# Side-chain replacements in a nanobody against a Bullifex protein

The target is the nucleoid-associated protein FYJ80_11075 from Bullifex, or possibly one domain of it.

Target sequence: MQNPFGINFEQLQQKVKELESSMEKLSVVGSSGAGMVDITINGKNRVLNVSISDQAYSLGDKSTLEVLIAAAINDAMQKLETSKLSQAQDFGGLFGQNV

Starting nanobody, numbered sequentially: QVQLVESGGGLVQPGGSLRLSCAASGSDFSVALFGWYRQAPGKQRELVAHITSGDKTLYADSVKGRFTISRDNAKNTVYLQMNSLKPEDTAVYYCNEVARPRGGRGGVSGGVYDSWGQGTQVTVSS

Predicted starting complex, target first:
């Protein structure tokens, strides 16, 4: 018990690993046009899937598809930001419990 | 902020006609994408018709030849003309816009987003 700051570093390291794992498992689906384009991203900012519906593809209009993709990405990013704020509140509660 | 206000829904007999309107504000209407979607009770929202900024149109197979989407850039309004209505067309109809909101600044506020109206009920019944 030689922690002069009153912090158990092994417990803290374990909680940081748990937070990082939670971010990797945290995923959201951004959507445009009610599923004309869907994009799945996780809390580590990895794109897990891109889905372009047959309807969006059949439009045959490049600029329309580009706009739908941009909107789906922004929707996904907005949803992810909200989910990360919830995780940050849980992490802050961890520090509030502490030692 | 983008606002979409639908109107023109109602009760109509089979074979009848309705014209839906969607008044848009808060975006650059002339470059926006618009769509009409519908949701029947217990079903998922589905695309009915879509119109690009270049007036290219797409229709669901179930409405082709009966429904016509159009836009009026001078009035900032999108229309759905619905002819030869069937009981199967009964649903809440939603206007959708994909656009950059006016007044955005820089990155996040200048992005492209979906916007939805509150919907208008269409009921086709004897």
């Amino acid at each position: 018990m030689q922690n002069p700051f009153g912090i158990n570093f092994e417990q803290l390291q374990q909680k940081v690993k748990e937070l990082e794992s939670s971010m990797e498992k945290l995923s959201v689906v951004g959507s445009s046009g009610a599923g004309m384009v869907d994009i799945t991203i996780n809390g580590k900012n990895r794109v897990l899937n891109v889905s372009i519906s047959d309807q969006a593809y059949s439009l045959g209009d490049k600029s329309t598809l580009e706009v739908l993709i941009a909107a789906a990405i922004n929707d996904a990013m907005q949803k992810l930001e909200t989910s990360k704020l919830s995780q940050a509140q849980d992490f802050g509660g961890l520090f509030g419990q502490n030692v | 902020q983008v606002q979409l206000v639908e109107s023109g829904g109602g009760l109509v007999q089979p074979g009848g006609s309705l014209r839906l309107s969607c008044a848009a504000s808060g975006s650059d209407f002339s470059v926006a994408l618009f769509g009409w979607y519908r949701q029947a009770p217990g079903k998922q929202r589905e695309l009915v018709a879509h119109i690009t900024s270049g007036d290219k149109t797409l229709y669901a197979d179930s409405v082709k030849g009966r429904f016509t989407i159009s836009r009026d850039n001078a009035k900032n309004t999108v229309y759905l003309q619905m002819n030869s209505l069937k009981p199967e067309d009964t649903a809440v109809y939603y206007c959708n816009e994909v656009a950059r909101p006016r007044g955005g600044r820089g990155g996040v506020s200048g992005g492209v987003y979906d916007s939805w109206g509150q919907g208008t009920q269409v009921t086709v019944s004897s």

All structures and binding outcomes here are computed predictions, untested by experiment.

## V98I

The binder's V98, in CDR3, rests against V67 in a target helix. Does the V98I variant bind more tightly than the starting design?

Prediction: Yes, more tightly. I98 still meets V67, and its extra carbon probably fills this hydrophobic contact better. V98I is carried forward.

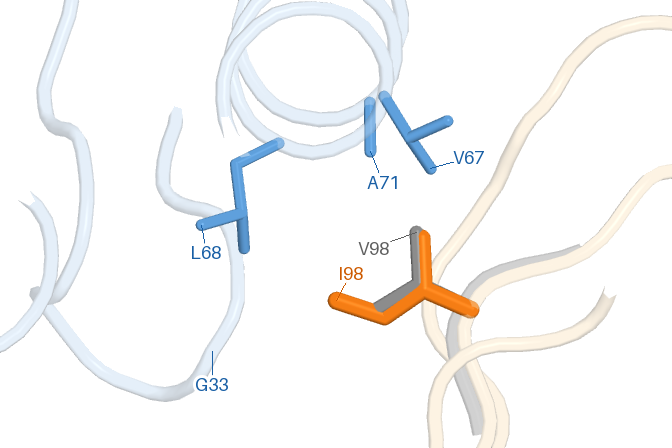
V98I near target G33, V67, L68 and A71, with the old side chain gray, the new one orange and target residues blue. In every panel, a dashed line is a polar contact in that particular model; the discussion ignores those that don't recur across predictions.

## L33F/D114E

The binder's L33, in CDR1, touches target T64 and V67. Its D114, in CDR3, lies against target S32 and hydrogen-bonds to the backbone of G33. Does L33F/D114E tend to improve or spoil binding?

Prediction: It tends to improve it. F33 meets target S63 and V67, while E114 keeps the aspartate's contacts. A broader ring or a longer acid could help, but neither is tested alone. Both are kept.

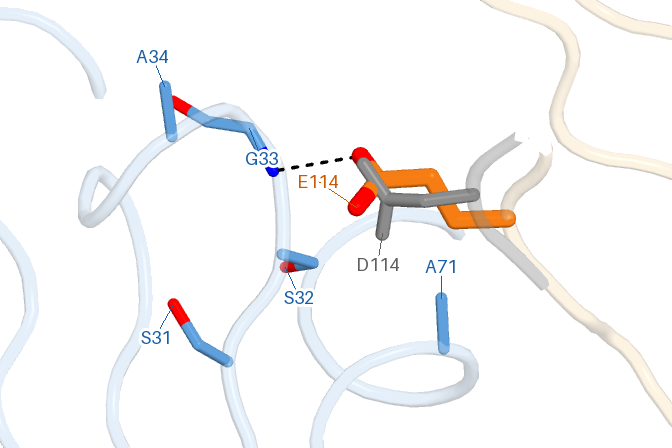
D114E near target S31, S32, G33, A34 and A71.

## L58H

In CDR2, the binder's L58 lies against target L59, D61 and T64. How would L58H change the interaction?

Prediction: It likely wouldn't change it. Histidine keeps L59 and D61 but loses T64, which suggests that this contact matters little. L58 stays.

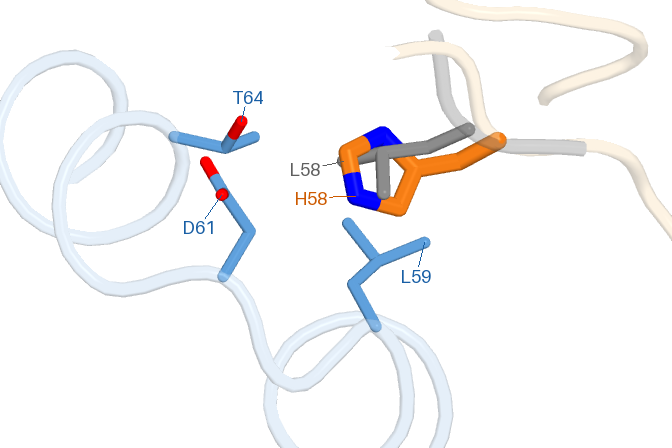
L58H near target L59, D61 and T64.

## E114Y

The binder's E114 touches target S32 and hydrogen-bonds to the G33 backbone. Does the E114Y variant bind more tightly than the best design so far?

Prediction: No, far less tightly. The nanobody can no longer be placed reliably, so the new contacts are unknown. A bulky ring may suit this loop less well than a carboxylate does. E114 stays.

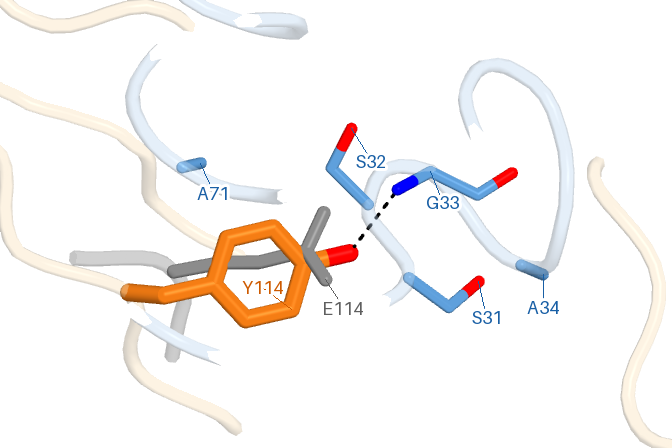
E114Y near target S31, S32, G33, A34 and A71.

## H50N

The binder's H50, in CDR2, now presses against target T64 and hydrogen-bonds to it. Would you expect H50N to improve or spoil binding?

Prediction: It spoils it badly. N50 only grazes target M36, and the binder's F33 trades S63 and V67 for M36, L59 and L68. Asparagine may be too short to hold T64, letting the interface shift. H50 stays.

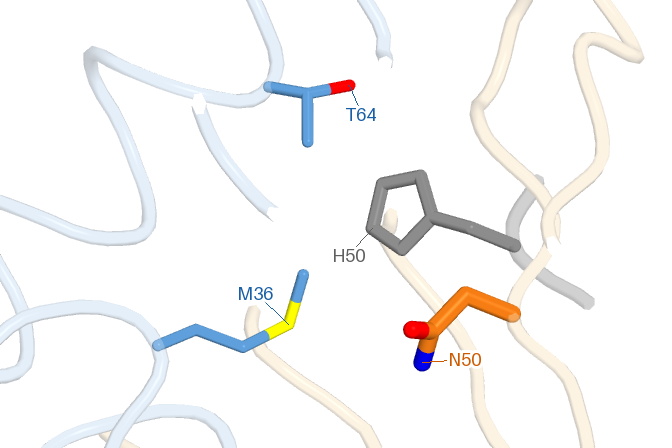
H50N near target M36 and T64.

## F33D

The binder's F33 covers target S63 and V67. What would F33D do to the interaction?

Prediction: It would leave it about the same. Yet D33 hardly reaches V67, and the binder's H50 loses its hydrogen bond to T64. The contacts do not explain this tolerance. F33 stays.

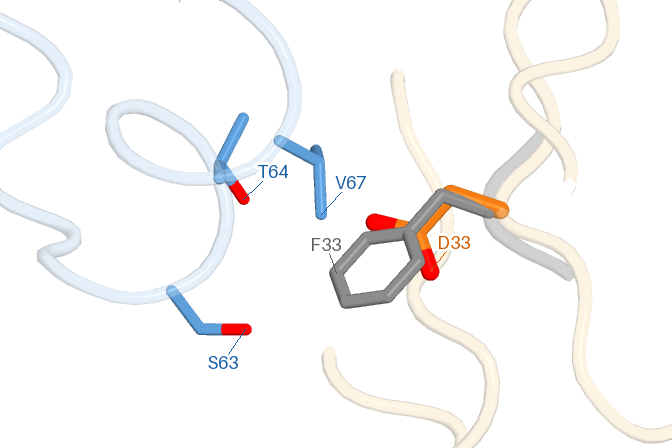
F33D near target S63, T64 and V67.

## V112W/E114K

In CDR3, the binder's V112 touches target A70 and hydrogen-bonds to N74 through its backbone, while E114 meets target S32 and G33. Does V112W/E114K bind more tightly than the best design so far?

Prediction: No, less tightly. W112 keeps the backbone bond and spreads over target V67, A70 and A71. K114 hydrogen-bonds to the S31 and G33 backbones and forms a salt bridge with target D75, but sits near the positive K79. Repulsion or the tryptophan's bulk may outweigh the gains, though the replacements cannot be judged separately. Neither is kept.

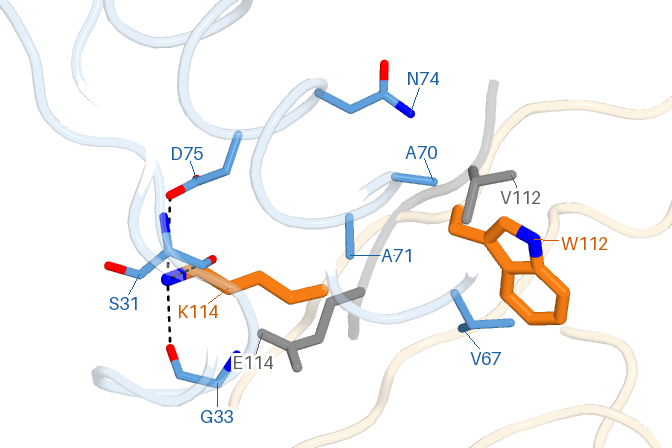
V112W/E114K near target S31, G33, V67, A70, A71, N74 and D75.

## L58Y

Back to the binder's L58, which touches target L59, D61 and T64. Does L58Y tend to improve or spoil binding?

Prediction: It seems to do neither. Tyrosine retains only L59, so the other contacts appear dispensable. L58 stays.

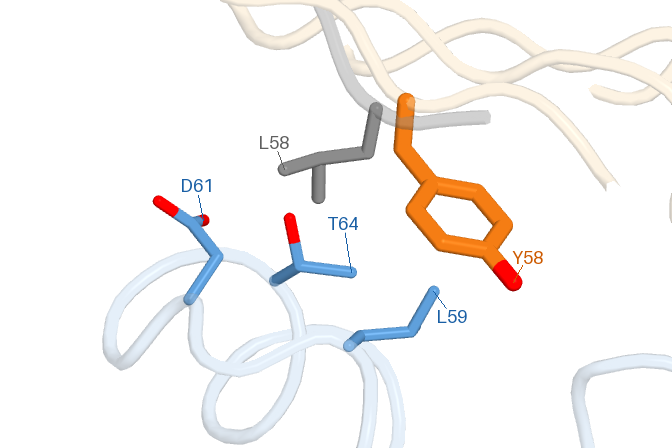
L58Y near target L59, D61 and T64.

## F33V

Consider again the binder's F33, against target S63 and V67. How would F33V change the interaction?

Prediction: It would weaken it greatly. Valine scarcely meets V67, and the binder's L58 loses T64. Lost packing cannot be the whole explanation, since aspartate gives up as much without the penalty. F33 stays.

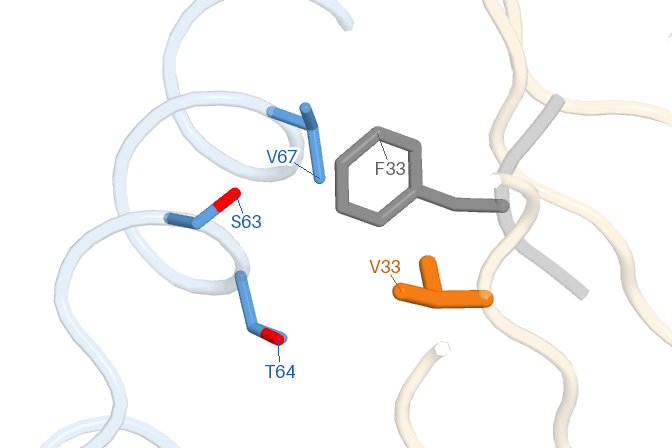
F33V near target S63, T64 and V67.

## L58A

L58A trims to a methyl group the binder side chain that touches target L59, D61 and T64. Does this variant bind more tightly than the best design so far?

Prediction: No, about as tightly. A58 only brushes L59, so this side chain probably contributes little. L58 stays.

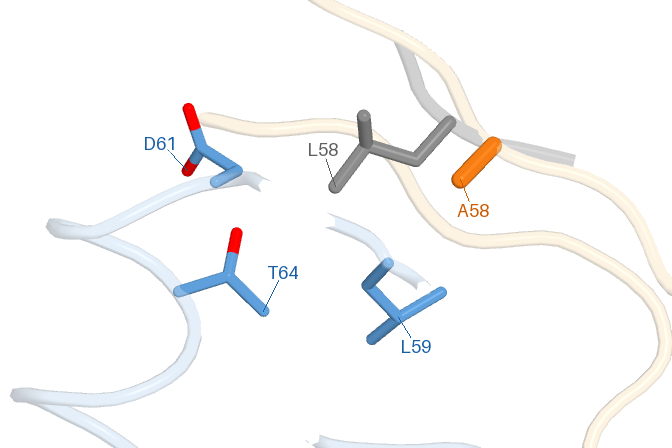
L58A near target L59, D61 and T64.

## R100Y

The binder's R100, in CDR3, makes no lasting contact with the target. Can you tell whether R100Y improves or spoils binding?

Prediction: It appears to do neither. Y100 reaches target V67, but the contact may be too peripheral to matter. R100 stays.

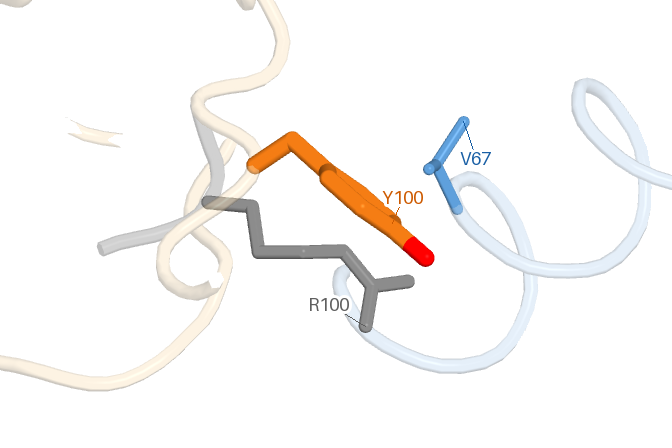
R100Y near target V67.

## F34H

The binder's F34, in CDR1, also has no stable contact with the target. How would F34H affect the interaction?

Prediction: It would strengthen it. H34 has no stable contact either, and the binder's W116 loses target A34, so the contacts do not explain the gain. An indirect effect on the shape of CDR1 is possible. F34H is carried forward.

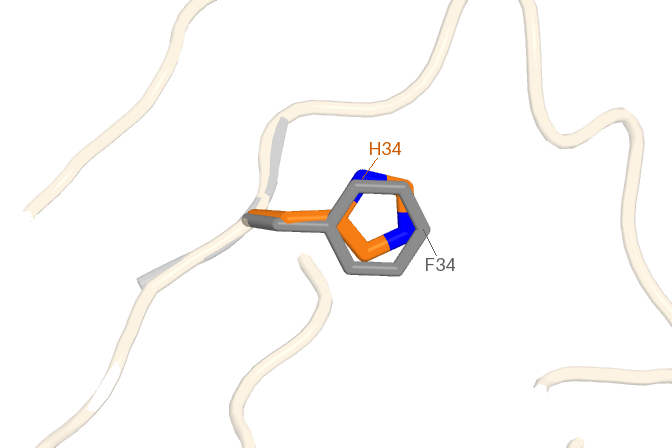
F34H, with no target residue close enough to be drawn.

## F33L

The binder's F33 now spans target S63, T64 and V67, and F33L restores the starting residue. Does this variant bind more tightly than the best design so far?

Prediction: No, much less tightly. Leucine keeps only V67, and the binder's H50 loses its hydrogen bond to T64. The ring probably fits this helix better, although aspartate's similar losses cost little in the earlier design. F33 stays.

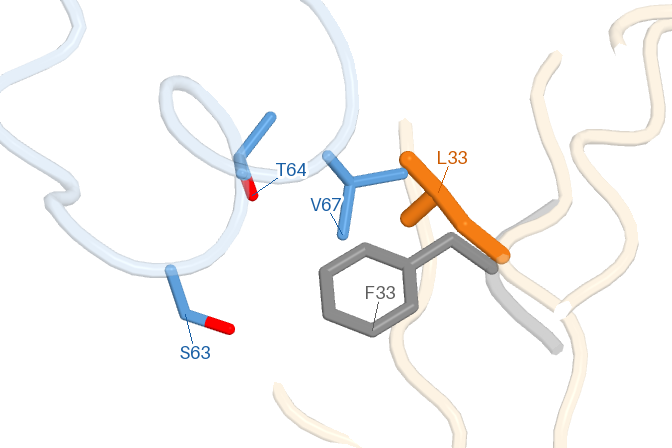
F33L near target S63, T64 and V67.

## F33Y

F33Y adds a hydroxyl to the binder ring that lies over target S63, T64 and V67. Does it tend to improve or spoil binding?

Prediction: It seems to do neither. Y33 preserves the packing and hydrogen-bonds to S63, a bond that may merely replace one with water. F33 stays.

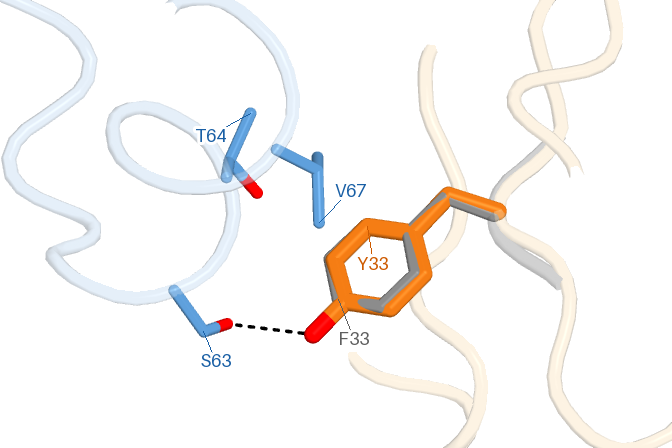
F33Y near target S63, T64 and V67.

## L58P

The binder's L58 still touches target L59, D61 and T64. How would L58P change the interaction?

Prediction: It would make little difference. Proline keeps L59 and D61, while the binder's H50 loses its hydrogen bond to T64. Position 58 again looks permissive, and that bond alone does not seem essential. L58 stays.

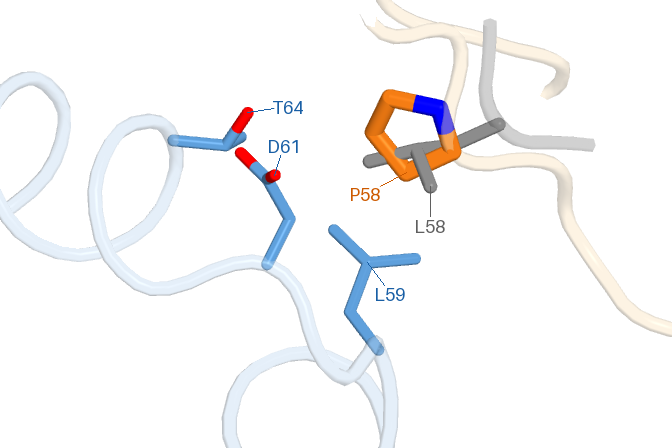
L58P near target L59, D61 and T64.

## R100V

The binder's R100 now just skims target V67. Does the R100V variant bind more tightly than the best design so far?

Prediction: No, about as tightly. Valine skims V67 too, consistent with a position at the edge of the interface. R100 stays.

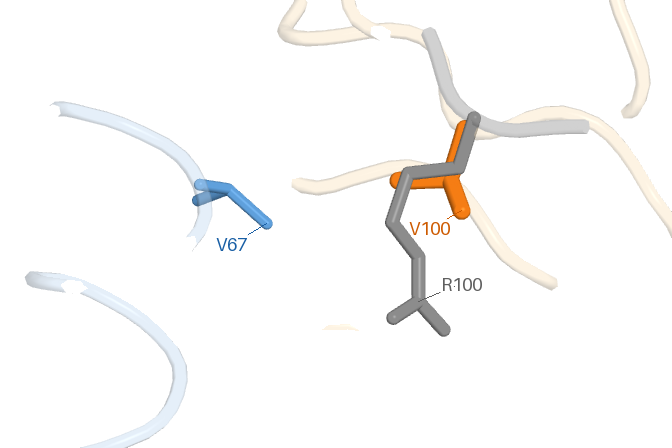
R100V near target V67.

## What this target wants from a binder

The best design carries L33F/F34H/V98I/D114E. It is predicted to bind far better than the starting nanobody, with a confidently modelled interface.

Final sequence: QVQLVESGGGLVQPGGSLRLSCAASGSDFSVAFHGWYRQAPGKQRELVAHITSGDKTLYADSVKGRFTISRDNAKNTVYLQMNSLKPEDTAVYYCNEIARPRGGRGGVSGGVYESWGQGTQVTVSS

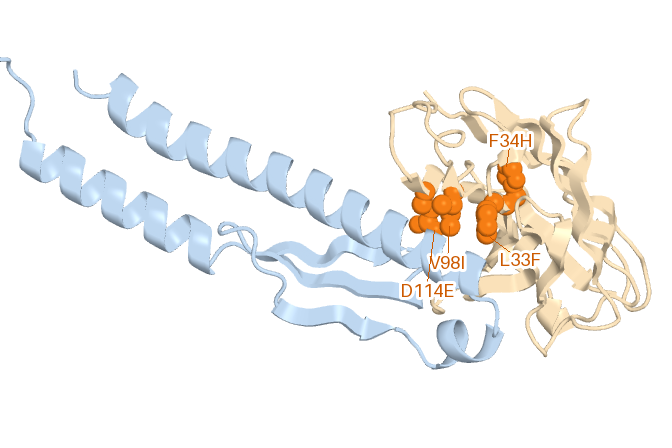
The final complex, with the target pale blue, the binder pale orange and the side chains that differ from the start as orange spheres.

Along the target's helical surface, the predictions favor an aromatic binder residue at 33, phenylalanine or tyrosine, over S63, T64 and V67, although aspartate is unexpectedly tolerated. They also favor histidine at 50 against target T64, and isoleucine at 98 against V67 and L68. At the target's S32 and G33 they favor an acid at 114, here glutamate. Histidine at binder position 34 helps without a steady contact.

The binder's framework residues Y37, R45 and L47 also pack around target A34 and M36, K56 forms a salt bridge with target D61, and Y113 meets target N74 and Q78, but none is tested by replacement. Binder positions 58 and 100 accept every replacement tried, without predicted gain.

The predictions argue against valine or leucine at 33, asparagine at 50, tyrosine at 114 and the V112W/E114K pair. Added contacts alone are no guarantee of tighter predicted binding.